Target, the GTP-binding protein EngB from Bacteroidota (possibly a single domain of it): MVQREKTQKAILAIHNLIIRARMLVFDFSKEQMFELLDEIEYLPALILIEEDETILFENYLKSVCEKYKFTDILRRYYASNG

Starting binder, a 65-residue minibinder: MPKLDDDDIRFLALLYVTAKENVEYNDTPKNRERYDYAREIIENLSPEEREEFDRQMEERYPWFQ

Structure prediction before any mutation:
Amino acid sequence: MVQREKTQKAILAIHNLIIRARMLVFDFSKEQMFELLDEIEYLPALILIEEDETILFENYLKSVCEKYKFTDILRRYYASNG
Amino acid sequence: MPKLDDDDIRFLALLYVTAKENVEYNDTPKNRERYDYAREIIENLSPEEREEFDRQMEERYPWFQ
């Protein structure tokens, strides 16, 4: 149960990041977009490595969201801690 | 015009899929313009560039029409 909820929460955050990246495709250069997409791509790997923990995932998610000012994604992620 | 490399074609595929989905969700003049822009570039691809475009579409957007 707890592991499934952690995975669903993480998947939702990644999904929201992909949506936000696509919203920027017309405003970003090719290089900016691929940098963002590479950063997003790394997050699923962290879920697999940590199994029962989310420390590395959350640190990296925060880093990406702070870099691009996606404060709404961080807020939603932590609000779902129920 | 300089030949589009594989990264340019990957970016074009992302632009196209996003623009088409935006038009399907909400058909505004701005969304239509973005879609038409992507389609024009695709129409003018060389055979080699079109082969790469088709590969990118199949790899990354297999659900897409």

The site comprises target residues R22, M23, V25, F26, K30, M33, F34 and L37, all in helices, and loop residues F28 and S29. It is mostly hydrophobic, with positive charges at R22 and K30. The binder meets it mainly through helix 1, whose D8 and E21 form salt bridges with target K30 and R22, respectively. All structures and binding changes described here are computed, and none has been checked by measurement.

The first variant, D8E with A19R, is predicted to destabilize the complex greatly. No reliable pose emerges. In the parent sequence, D8 pairs with target K30 and A19 lies against target F26. Glutamate keeps the charge but lengthens the side chain, while arginine may crowd the aromatic ring. Either could be responsible.

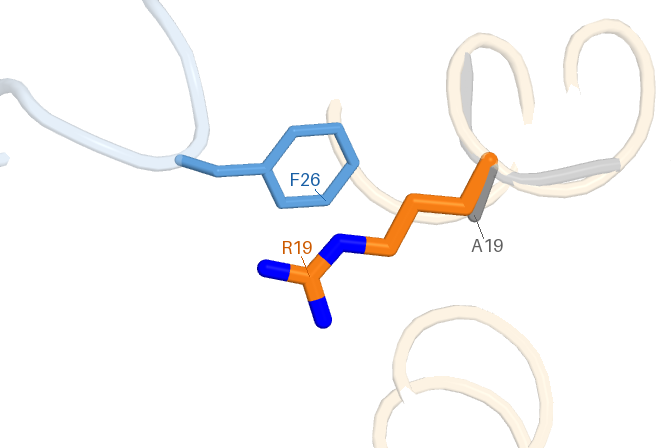
A19R near target F26, with the variant laid onto the parent pose; the old side chain is gray, the new one orange and target residues blue. Dashes in these pictures mark polar contacts in a single prediction; the description keeps to bonds found in a majority of the models.

With D5Q, R10Y and E21L together, predicted affinity falls sharply. The binder has no dependable placement. In the parent, loop residue D5 grazes target K30, R10 packs against target F34, and E21 pairs with target R22. Removing two acids near basic target residues plausibly hurts, although the tyrosine may also contribute.

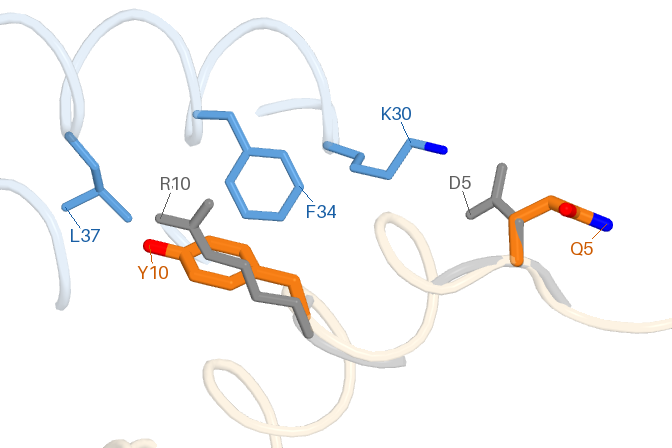
R10Y and D5Q, superimposed on the parent pose, with target K30, F34 and L37.

F11R alone is predicted to be strongly destabilizing. The parent's F11 rests on target V25, K30 and M33, whereas the arginine variant finds no convincing pose. A positive charge probably fits poorly on this largely nonpolar surface, especially beside a lysine.

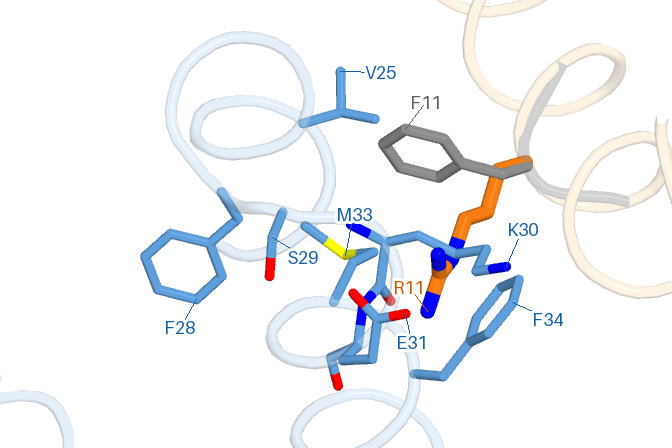
F11R on the parent pose, among target V25, F28, S29, K30, E31, M33 and F34.

L15K brings a large rise in predicted affinity. The leucine touches target V25 and F26; the lysine keeps the F26 contact, and binder F11 now also reaches target S29. Lysine can lay its methylene groups against a ring while leaving its charge in water, which may let helix 1 sit better, though the contacts hardly explain so large a gain. L15K enters the parent sequence.

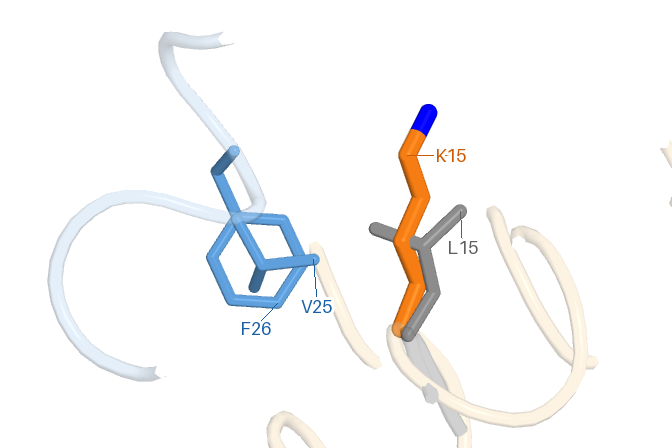
L15K beside target V25 and F26.

E58R leaves predicted affinity essentially unchanged. Neither side chain at this helix 3 position makes a lasting contact with the target, which probably explains why a charge reversal is tolerated. Binder A19 loses its contact with target F26 at no evident cost. The parent keeps E58.

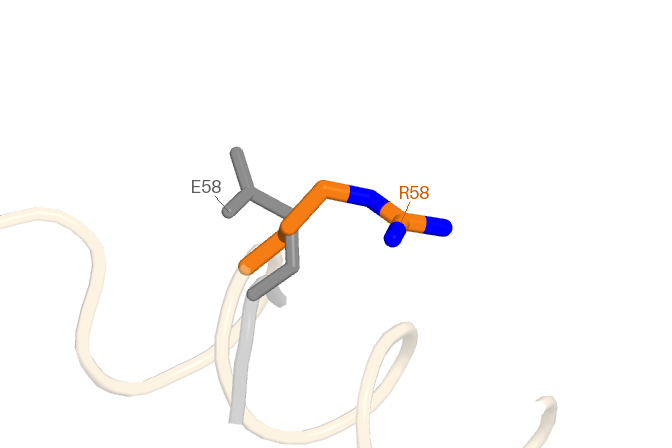
E58R, with no target residue close enough to draw.

The combination of N22F, R34H and Y61H is predicted to stabilize the complex. Binder N22 only brushes target F26, but the phenylalanine replacing it packs against target R22 and M23. In helix 2, binder H34 lies on target F26 as the arginine did, and loop position 61 has no steady contact before or after. The added nonpolar surface at binder position 22 is an appealing explanation, but its effect is not isolated. All three substitutions are carried forward.

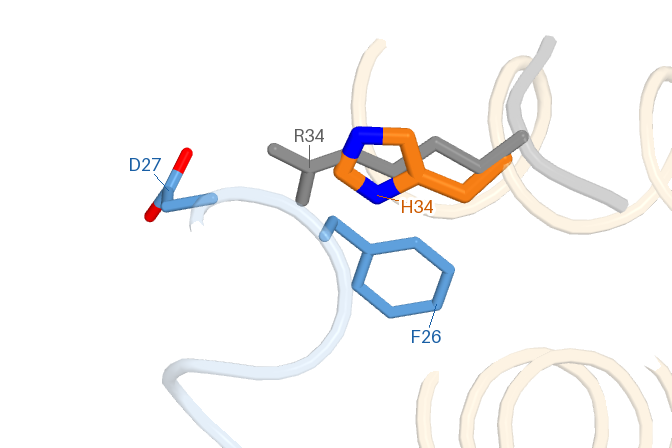
R34H next to target F26 and D27.

Predicted affinity drops steeply when D5Y, D8W and K15L are combined. The model cannot place this variant with confidence. In the current parent, D5 and D8 both form salt bridges with target K30, and K15 lies on target V25 and F26. The variant swaps both acids for bulky aromatics and undoes the favorable L15K, so several losses may add up.

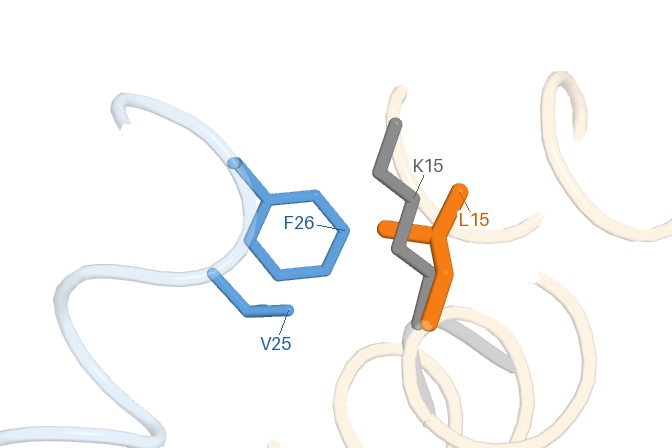
K15L overlaid on the parent pose, with target V25 and F26.

T18I with Y37N raises predicted affinity. Binder T18 hydrogen-bonds to target R22 and packs against it and V25. Isoleucine gives up that bond but extends the packing to target F26. Elsewhere, binder F11 gains target F34 while binder L14 loses target M33. Position 37, in helix 2, has no steady target contact in either form. Better hydrophobic coverage at position 18 is the likelier cause, though the two are not tested apart. Both join the parent sequence.

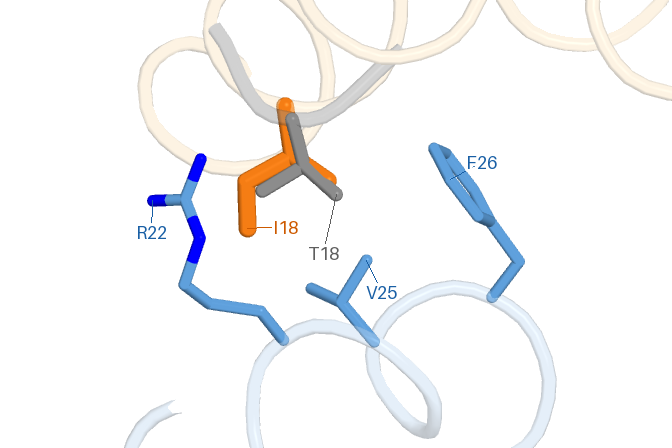
T18I with target R22, V25 and F26.

A variant carrying D5Y, F11Q and A19I is predicted to destabilize the complex severely. It yields no trustworthy pose. The substitutions remove the acid that pairs D5 with target K30, put a polar amide where F11 covers target S29, K30, M33 and F34, and add a branched side chain where A19 meets target F26. Given the F11R result, losing the ring may be enough, but the three effects cannot be separated.

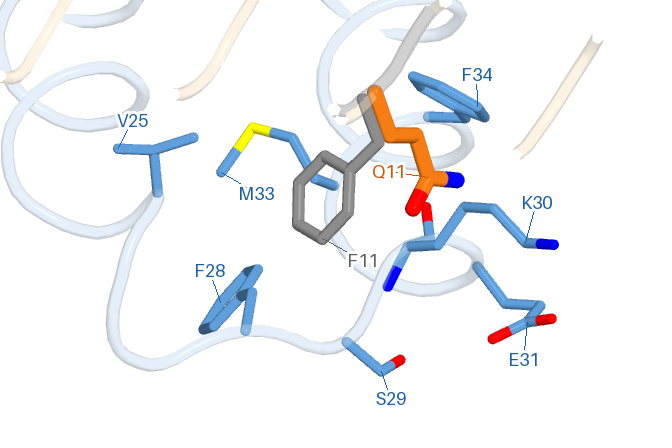
F11Q placed on the parent pose, with target V25, F28, S29, K30, E31, M33 and F34.

Y25E makes no appreciable difference to predicted affinity. The binder's tyrosine has no persistent target contact, and the glutamate only skims target R22. The charges are complementary, but apparently too loosely paired to matter. Y25 stays.

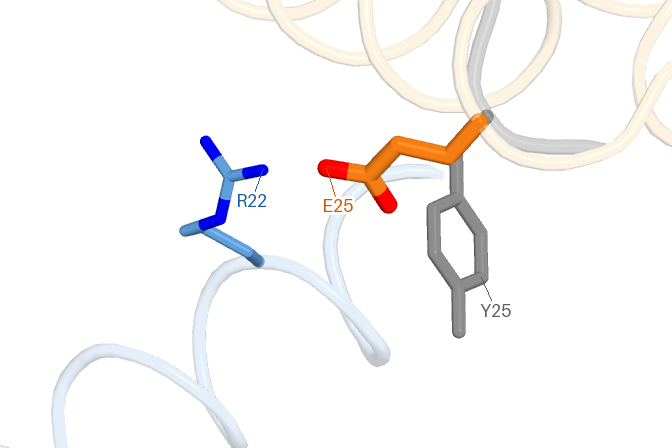
Y25E near target R22.

R10I lowers predicted affinity. Isoleucine still packs against target F34, as arginine does, but binder F11 loses its own contact with that ring. The long, flexible arginine may suit the aromatic face better, or a β-branched residue may shift the helix enough to disturb its neighbor. The parent retains R10.

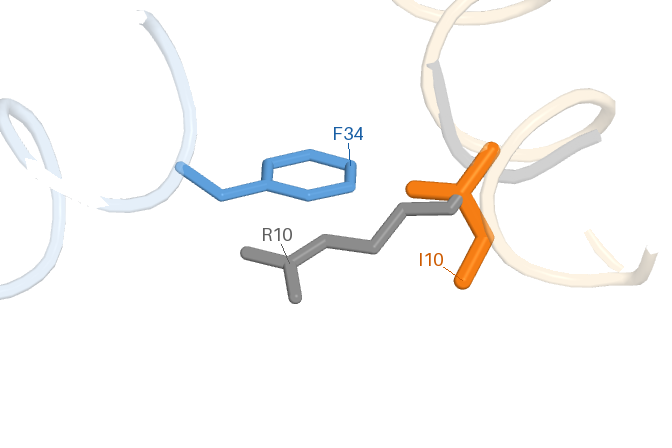
R10I against target F34.

Together, K15Y and E21G cause a large fall in predicted affinity. No well-defined pose remains. Tyrosine puts a rigid ring where K15 lies across target V25 and F26. Glycine removes the salt bridge from E21 to target R22 and is also a poor helix former. Both variants lacking E21 fare badly, although each carries other changes.

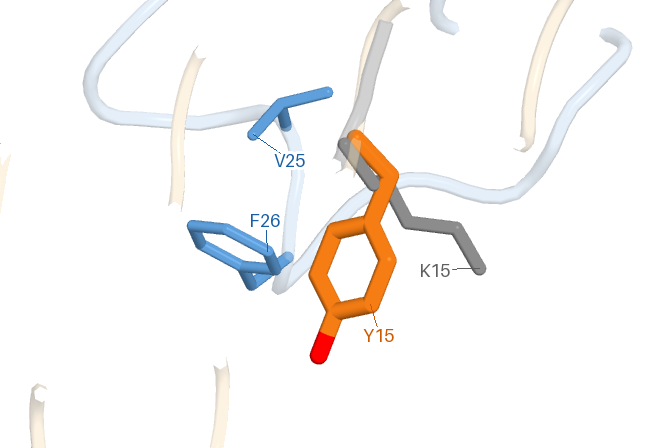
K15Y mapped onto the parent pose, with target V25 and F26.

F11L is predicted to weaken the complex markedly. Where the binder's phenylalanine spans target S29, K30, M33 and F34, leucine reaches only K30. Since this substitution is made alone and remains nonpolar, hydrophobicity by itself appears insufficient. The position seems to need the breadth of the ring, which also fits the arginine and glutamine variants.

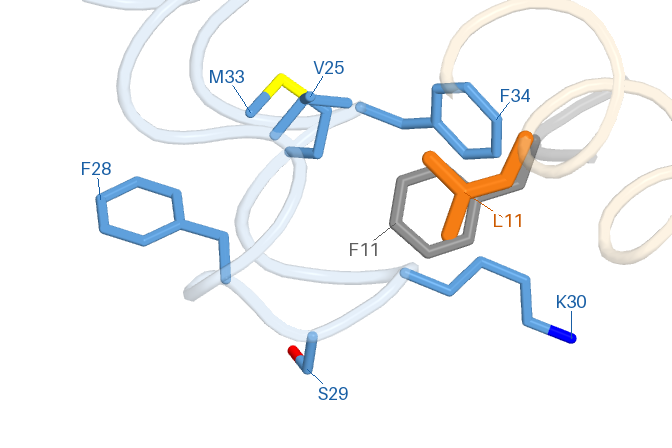
F11L among target V25, F28, S29, K30, M33 and F34.

Predicted affinity falls with D8N and A19S. The parent's D8 both packs against target K30 and pairs with its charge, while asparagine barely reaches it, and the salt bridge from binder D5 disappears too. Serine preserves the contact of position 19 with target F26. The loss of charge pairing at K30 is the more visible change, though a cost from the serine cannot be excluded.

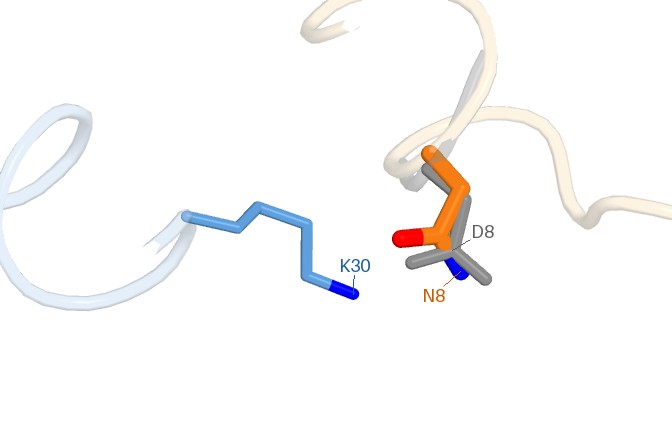
D8N beside target K30.

E40R with E51A is about neutral for predicted affinity. These positions, in binder helices 2 and 3, make no steady target contact before or after, so their charges probably matter little to the interface. Neither substitution is kept.

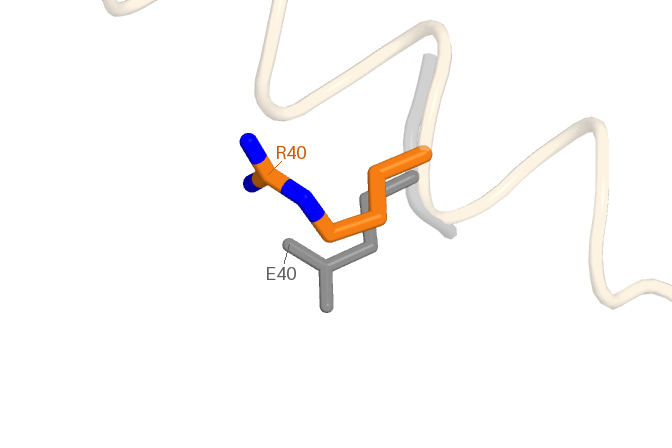
E40R, with no target residue near enough to be shown.

Combining D8E, A19L and F22I is predicted to destabilize the complex heavily. The binding pose becomes uncertain. In the parent, D8 pairs with target K30, and binder A19 and F22 both now lie on target F26. The variant lengthens the acid and reshapes both side chains at that ring. Every variant with a bulky residue at position 19 fares badly, which suggests limited room, but none tests it alone.

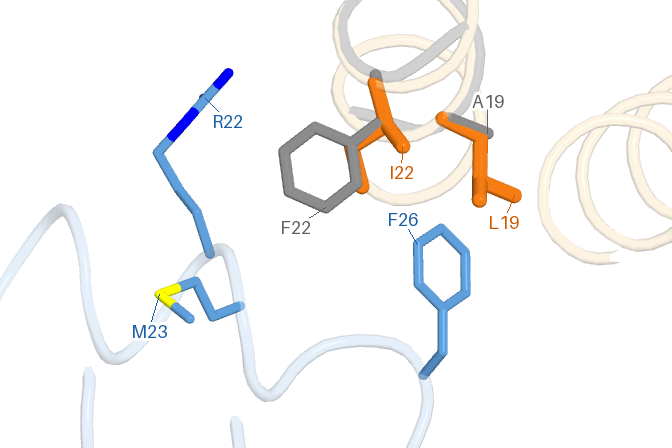
F22I and A19L, laid over the parent pose, with target R22, M23 and F26.

K3P has little effect on predicted affinity. This loop position near the binder's N-terminus holds no steady target contact as lysine or proline, so stiffening it seems to leave the interface undisturbed. The parent keeps K3.

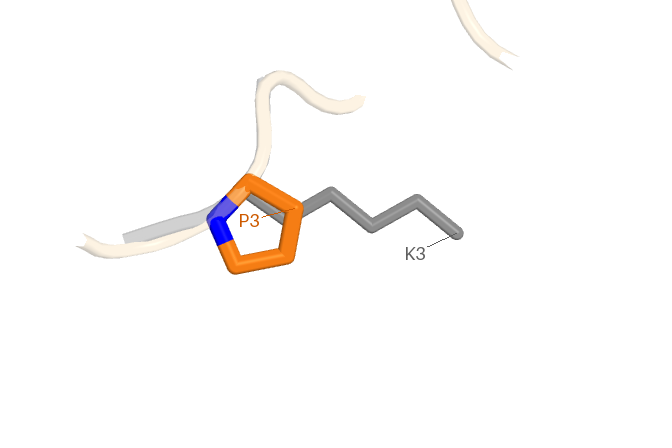
K3P, with no target residue within drawing range.

The best design carries L15K, T18I, N22F, R34H, Y37N and Y61H. Its interface is modelled with confidence, and its predicted affinity is far above that of the starting binder.

Final sequence: MPKLDDDDIRFLALKYVIAKEFVEYNDTPKNREHYDNAREIIENLSPEEREEFDRQMEERHPWFQ

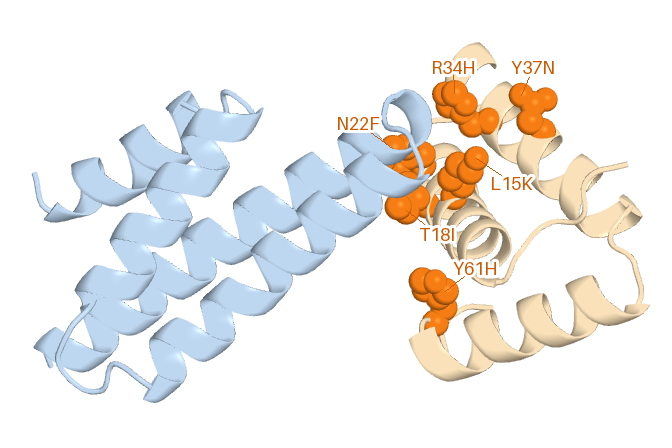
The final complex, with the target pale blue, the binder pale orange and side chains that differ from the start as orange spheres.

For this target, the predictions favor a helix that covers the hydrophobic patch and offers acids at both ends. The clearest preferences in the binder are phenylalanine at position 11, against target S29, K30, M33 and F34, and lysine over leucine at 15, beside target V25 and F26. Arginine is preferred to isoleucine at 10, where it shares target F34 with binder D7. Binder L14 covers target V25, and binder I18, A19, F22 and H34 gather around target F26, although the support for these four comes from combined substitutions. The same caution applies to the acids, D5 and D8 for target K30 and E21 for target R22.

The predictions argue against replacing F11 with a smaller or polar residue and, less directly, against removing those acids or adding bulk at position 19. The substitutions tried at binder positions 3, 25, 40, 51 and 58, at the rim or away from the site, offer no clear predicted gain.